The binding site on the phosphocarrier protein HPr from Bacillota poses a problem of mixed chemistry: a binder must cover exposed isoleucine, leucine and methionine side chains while accommodating the polar and charged groups around them. Variants of an 85-residue minibinder were compared at this site, each against the best design up to that point, termed the parent sequence. All structures and binding outcomes were computed, and none came from measurement.

Target sequence: MKKVRITLNRDEGLHARAASLFVKKASRYLSDIKIVKENNEYEAKSILGIMSLGAIQGDQITLVASGEDEEDAIYELSSFLQKNV

Starting binder sequence: NLPPENELTEEDLAEMLEMAEADLAAAPGKRGEIRRRLEAYIAEYEEYYEKSRGDARDFAREVLRFLRLAHQMAVAFEEAERRAQ

Predicted complex (target, then binder):
Amino acid sequence: MKKVRITLNRDEGLHARAASLFVKKASRYLSDIKIVKENNEYEAKSILGIMSLGAIQGDQITLVASGEDEEDAIYELSSFLQKNV
Amino acid sequence: NLPPENELTEEDLAEMLEMAEADLAAAPGKRGEIRRRLEAYIAEYEEYYEKSRGDARDFAREVLRFLRLAHQMAVAFEEAERRAQ
Repeated sequence: MKKVRITLNRDEGLHARAASLFVKKASRYLSDIKIVKENNEYEAKSILGIMSLGAIQGDQITLVASGEDEEDAIYELSSFLQKNV
Repeated sequence: NLPPENELTEEDLAEMLEMAEADLAAAPGKRGEIRRRLEAYIAEYEEYYEKSRGDARDFAREVLRFLRLAHQMAVAFEEAERRAQ
């Protein structure tokens, strides 16, 4: 299991377009992937989960990946969030 | 660089709604819970929209547009499931 804490830095937060791309990227991995915000867990492979997350600029979220490809998933998804959110 | 971050195309929205439909199709028996959760998030984002300006307001508008359409889907799935019983 790998965890990374991310602060959303962009003015727009997790924009709808960015959320769609994030879910597509997450879905490519075999690992279970979740985002934790304020003690709630959201399924990273679900567009309903990610859009319901309500992540905006300045929010802290924790990306959690558990599985065979957890390190690759954490690397790509955290890089995506920091670059595009 | 990605396309303009604050611009949601009709194609992007259609793709997100296809992903939402797949989520709902895979969740028989949980559609009422999903509907109620969507209703709660819509109310939260409506309040956020009213209080926001600029990019934050544009973000809220895009999220609301998706959430309202996803809510319509959840209602339809729930109703179809109820009639099948």

Target residues are marked as such or as HPr; all others belong to the binder.

## Variant 1: Glu5Asp + Thr9Ile

In the Glu5Asp + Thr9Ile variant, predicted recognition of the target was intact. In the N-terminal loop, Asp5 kept the backbone hydrogen bond to HPr His15 and added salt bridges to HPr Arg10 and Arg17. Position 9 still only grazed HPr Arg17, and Pro3 lost contact with that arginine. The new ion pairs brought no net benefit, and neither mutation was kept.

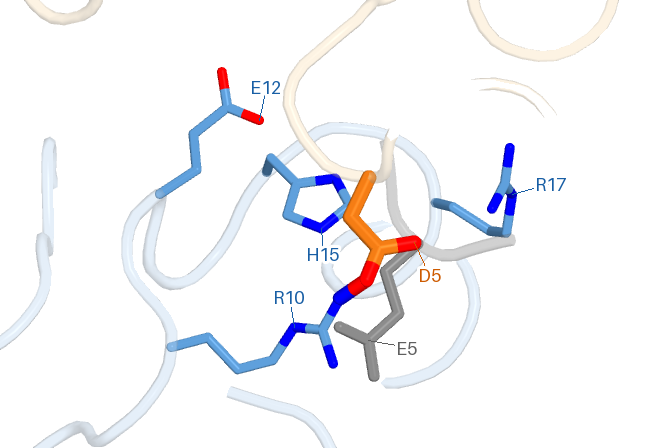
Glu5Asp near HPr Arg10, Glu12, His15 and Arg17, with the old side chain gray, the new one orange and target residues blue. In every panel, a dashed line is a polar contact in that particular model; a bond that most other predictions lack is treated as absent in the text.

## Variant 2: Val63Ala

Binding was modeled for Val63Ala, which helped it. Val63 in helix 3 had rested against HPr Met51, whereas alanine scarcely reached HPr Ala16 and Met51. Glu7 and Leu8 gained contacts with HPr Arg17, while Pro3, Met16 and Tyr45 lost some packing. The smaller side chain may have let the binder settle differently. Val63Ala entered the parent sequence.

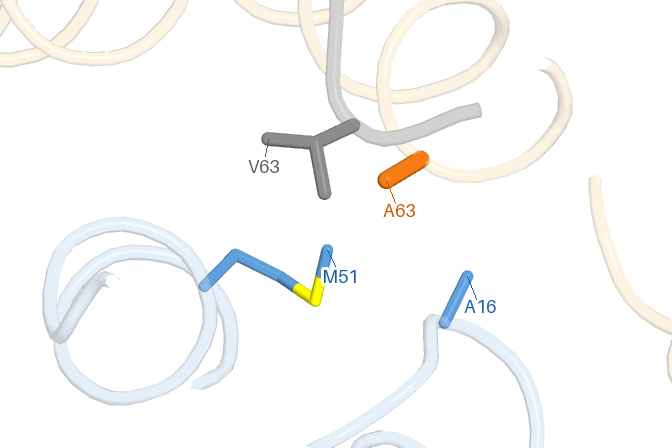
Val63Ala beside HPr Ala16 and Met51.

## Variant 3: Glu44Phe

Under Glu44Phe, predicted binding was preserved. Neither side chain at this helix 2 position made steady contact with the target, and the mutation was not kept.

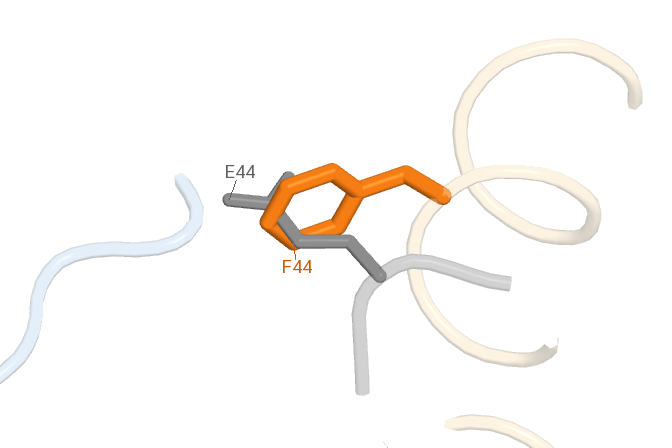
Glu44Phe, with no target residue close enough to draw.

## Variant 4: Asp55Asn

For Asp55Asn, the computed verdict was neutral for binding. Asp55 in helix 3 lay near the similarly charged HPr Glu12, which asparagine only brushed. Any repulsion was probably minor, and Asp55 stayed.

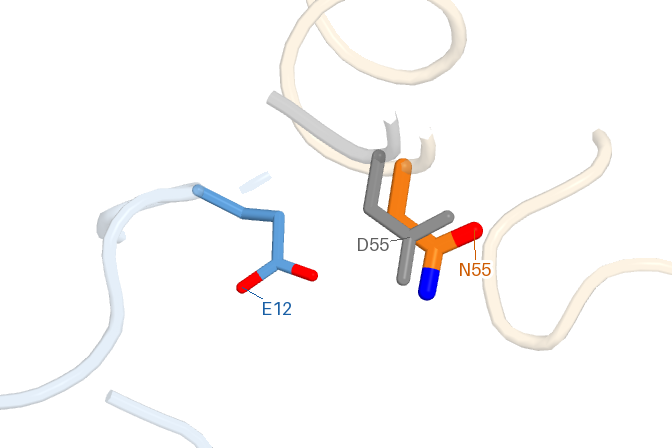
Asp55Asn beside HPr Glu12.

## Variant 5: Asp23Val

The Asp23Val variant was predicted to be a weaker binder than the parent sequence. Asp23 in helix 1 had hydrogen-bonded to HPr Ser46 and to the backbone of HPr Ile47 and Leu48. A carboxylate suits the exposed amide groups at the start of a helix, and a valine side chain cannot accept their hydrogen bonds. This explanation is tentative because the variant could not be placed reliably on the target. Asp23 was retained.

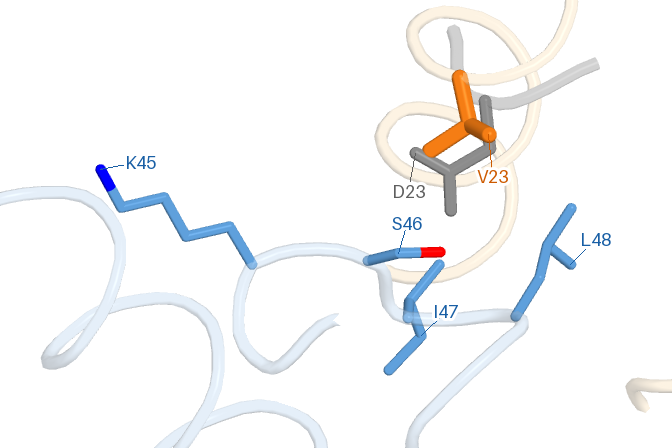
Asp23Val near HPr Lys45, Ser46, Ile47 and Leu48.

## Variant 6: Glu7Arg

Modeling suggested that, upon Glu7Arg, the binder gained affinity. This loop position exchanged its backbone hydrogen bond to HPr Arg17 for a glancing contact, which does not explain the gain. The benefit may have been indirect, as Met16 regained HPr Met51 and Met19 reached HPr Ser20. Glu7Arg was carried forward.

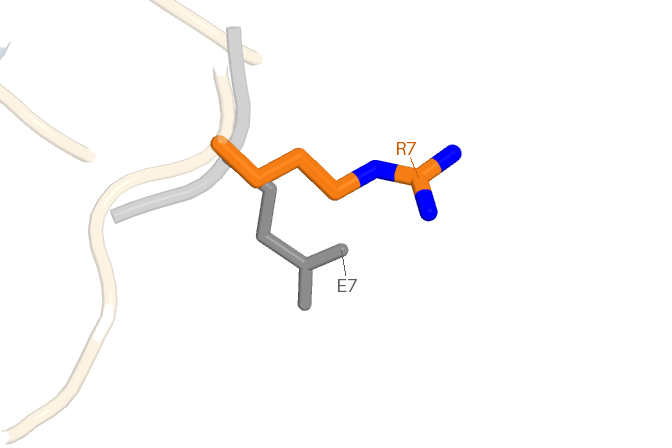
Glu7Arg, with no target residue within drawing distance.

## Variant 7: Asp55Asn

With Asp55Asn on the updated parent sequence, predicted recognition was again intact. Here neither aspartate nor asparagine engaged the target consistently, and the mutation was set aside.

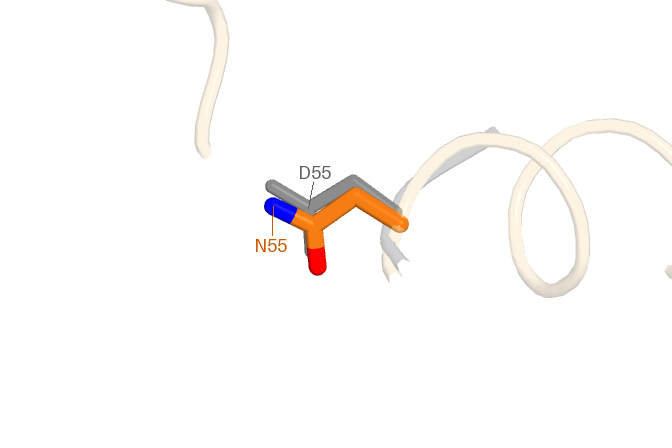
Asp55Asn, with no target residue near enough to show.

## Variant 8: Tyr41Ala

Binding was computed for Tyr41Ala, which helped it greatly. Tyr41 in helix 2 had hydrogen-bonded to and packed against HPr Ser52; alanine kept only the packing. Nearby, Arg37 gained a hydrogen bond to the backbone of HPr Glu41 and contact with HPr Tyr42, and Leu38 met HPr Leu48, although Glu15 and Met19 lost some packing. The ring had plausibly held helix 2 away from the surface, at a cost exceeding the value of its hydrogen bond. Tyr41Ala joined the parent sequence.

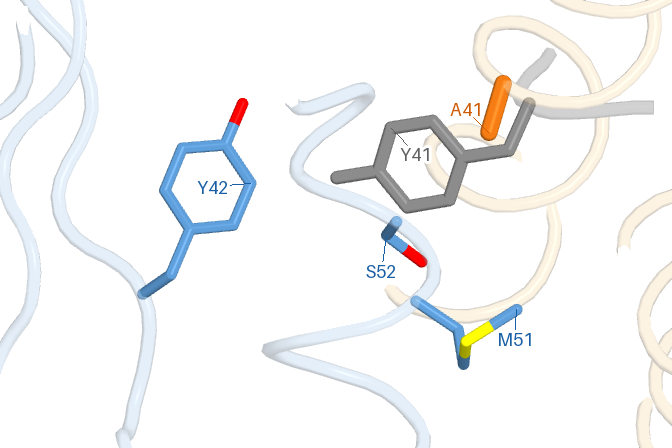
Tyr41Ala near HPr Tyr42, Met51 and Ser52.

## Variant 9: Ala20Tyr

Under Ala20Tyr, predicted binding was severely impaired. Both side chains lay against HPr Leu48, but with tyrosine present, Asp23, one turn along helix 1, lost its packing against HPr Ser46 and its hydrogen bond to the HPr Ile47 backbone. The bulky ring probably displaced this polar anchor, and new contacts from Glu15, Ile34 and Phe59 did not compensate. Ala20 was retained.

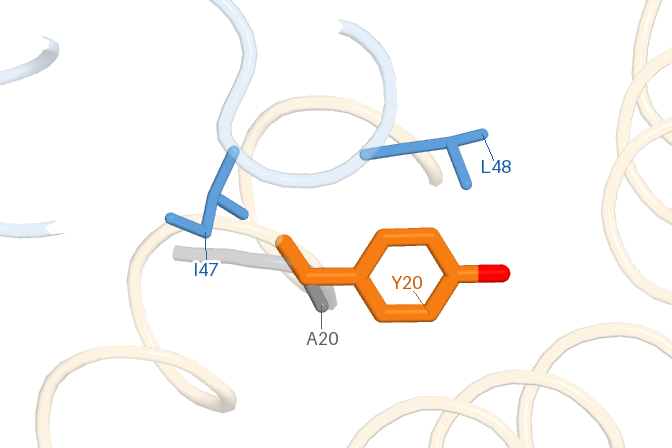
Ala20Tyr beside HPr Ile47 and Leu48.

## Variant 10: Glu44Phe + Phe59Ser

For Glu44Phe + Phe59Ser, the computed verdict was stabilizing for binding. Glu44 by now touched HPr Ile56 and paired with HPr Lys37, but also lay near the acidic HPr Asp59. Phenylalanine gave up both charge interactions and covered HPr Gly54 and Ile56. In helix 3, Ser59 lacked the contact of Phe59 with HPr His15 but hydrogen-bonded to the backbone of HPr Glu12, a residue that Leu2 and Asn6 also engaged.

Glu44Phe alone had been neutral, but in a parent where position 44 made no steady contact, so credit could not be apportioned. Both mutations were carried forward.

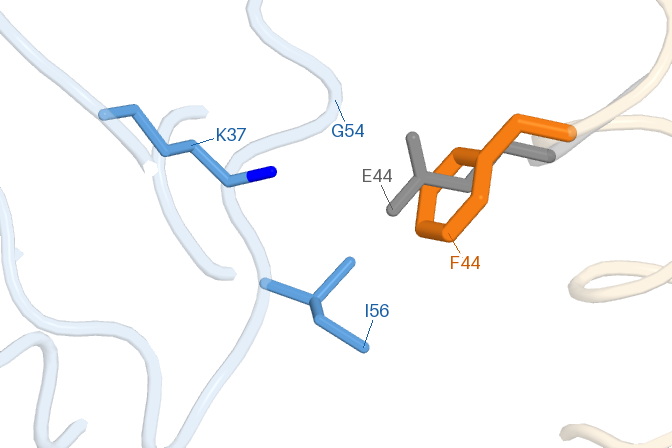
Glu44Phe near HPr Lys37, Gly54 and Ile56.

## Variant 11: Asn6His + Phe66Leu

The Asn6His + Phe66Leu variant was predicted to be a much weaker binder than the parent sequence. His6 kept the hydrogen bond to HPr Glu12 but no longer lay against HPr His15. Phe66 in helix 3 had spanned HPr Ile47, Leu48 and Met51, whereas leucine reached only the methionine, with which Met16 also lost contact. Poorer coverage of this hydrophobic patch was a likely cause, although the mutations were not separated. Both were discarded.

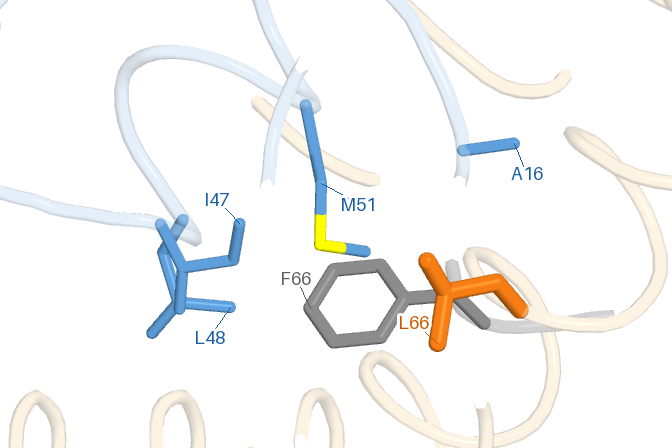
Phe66Leu near HPr Ala16, Ile47, Leu48 and Met51.

## Variant 12: Asn6Asp

Modeling suggested that, upon Asn6Asp, the binder retained its affinity. Aspartate gained a salt bridge to HPr Arg10, but lost the hydrogen bond to HPr Glu12 and placed a like charge beside it. These effects may have canceled, and Asn6 stayed.

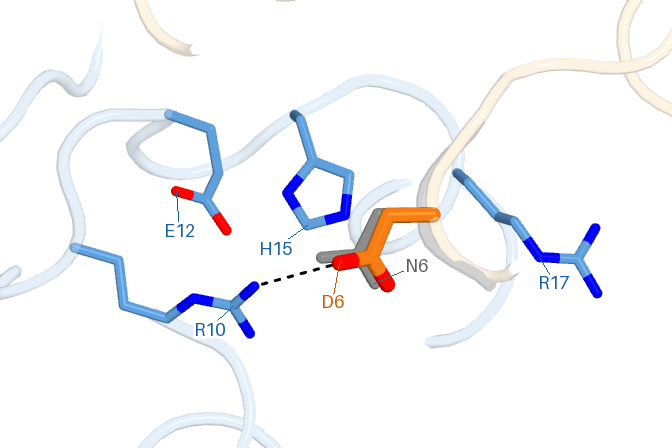
Asn6Asp near HPr Arg10, Glu12, His15 and Arg17.

## Variant 13: Arg7His + Met16Gly

In the Arg7His + Met16Gly variant, predicted recognition was far poorer. Position 7 lost only a marginal contact with HPr Arg17. Met16 had nestled among HPr Ala16, Ser20, Ile47 and Met51, whereas glycine hardly reached the isoleucine. Glycine could both leave a cavity and weaken helix 1, although a contribution from His7 was not excluded. Neither mutation was kept.

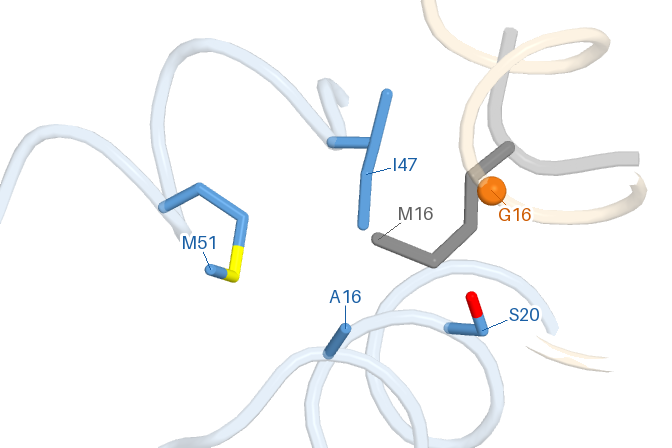
Met16Gly near HPr Ala16, Ser20, Ile47 and Met51.

## Variant 14: Tyr48Leu + Ser59Lys

Binding was modeled for Tyr48Leu + Ser59Lys, which hurt it. In helix 2, leucine retained little of the packing of Tyr48 against HPr Ile56. Lys59 formed a salt bridge with HPr Glu12, but that residue lost its hydrogen bonds from Ser59 and Asn6 and its contact with Leu2. Either mutation could have been responsible, and both were dropped.

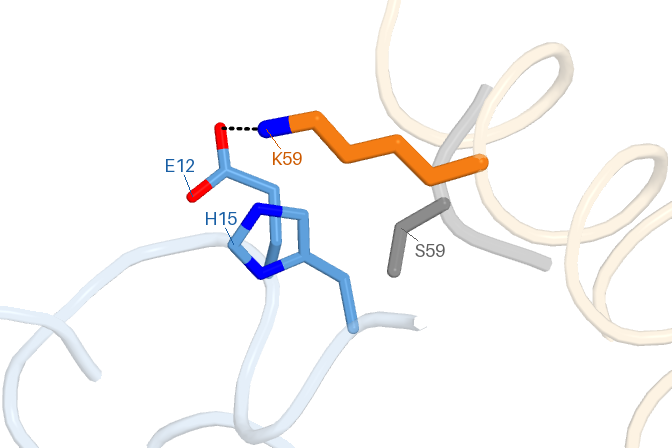
Ser59Lys beside HPr Glu12 and His15.

## Variant 15: Ala56Gly

Under Ala56Gly, predicted binding was preserved. With either residue, this helix 3 position only skimmed HPr Asp11 and Glu12, leaving little contact to lose. Ala56 stayed.

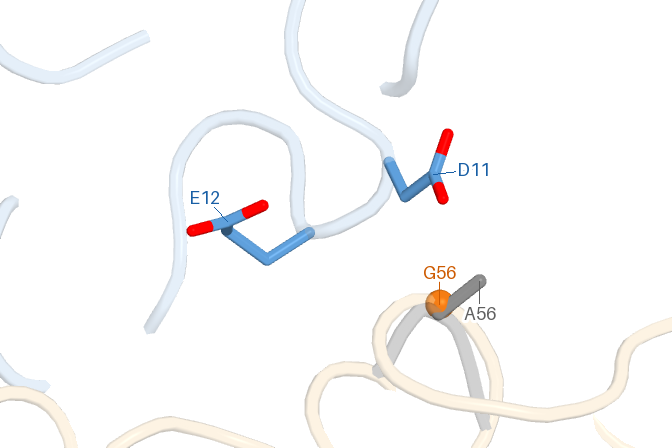
Ala56Gly beside HPr Asp11 and Glu12.

## Variant 16: Tyr45Phe

For Tyr45Phe, the computed verdict was neutral for binding. Either ring in helix 2 covered HPr Gly54, suggesting that the hydroxyl was dispensable. Asp23 lost its hydrogen bond to the HPr Leu48 backbone without evident penalty. The parent sequence was unchanged.

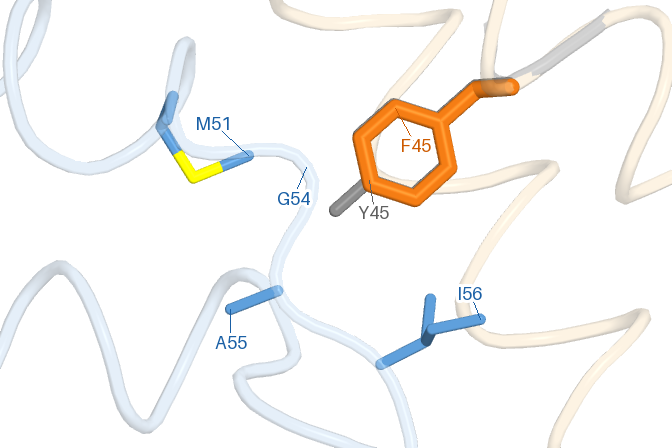
Tyr45Phe near HPr Met51, Gly54, Ala55 and Ile56.

## Best design and site preferences

The best design was variant 10, which carried Glu7Arg + Tyr41Ala + Glu44Phe + Phe59Ser + Val63Ala. It was predicted to bind far better than the starting binder, with a confidently modeled interface.

Final binder sequence: NLPPENRLTEEDLAEMLEMAEADLAAAPGKRGEIRRRLEAAIAFYEEYYEKSRGDARDSAREALRFLRLAHQMAVAFEEAERRAQ

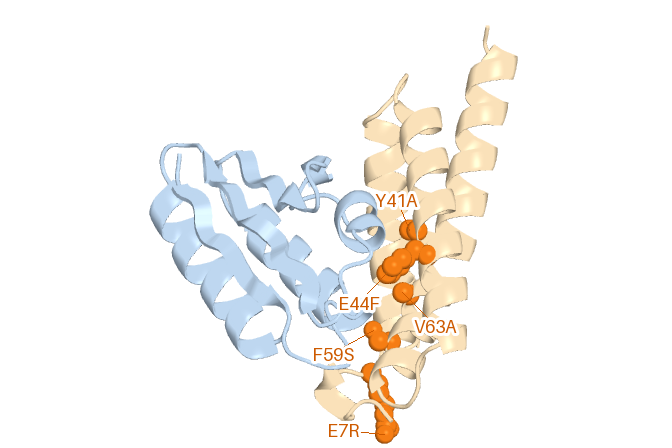
The final complex, with HPr pale blue, the binder pale orange and side chains differing from the start as orange spheres.

The predictions favored broad nonpolar coverage of HPr Ile47, Leu48 and Met51, supplied by binder Met16 and Phe66 with their neighbors, next to a carboxylate at position 23 that engaged HPr Ser46 and the adjoining backbone. Close approach also appeared to matter, since alanine was preferred to the larger residue examined at each of positions 20, 41 and 63. At the rim, the favored design set aromatic rings at 44, 45 and 48 against HPr Gly54 and Ile56, and compact polar side chains at 6 and 59 against HPr Glu12. The preferences at 16, 44, 48, 59 and 66 rested on paired mutations and were less certain.

Variants that added peripheral salt bridges brought no predicted gain. The models argued against shrinking the large hydrophobic side chains over the central patch, making position 23 nonpolar, or adding bulk where the binder helices lay close to the target.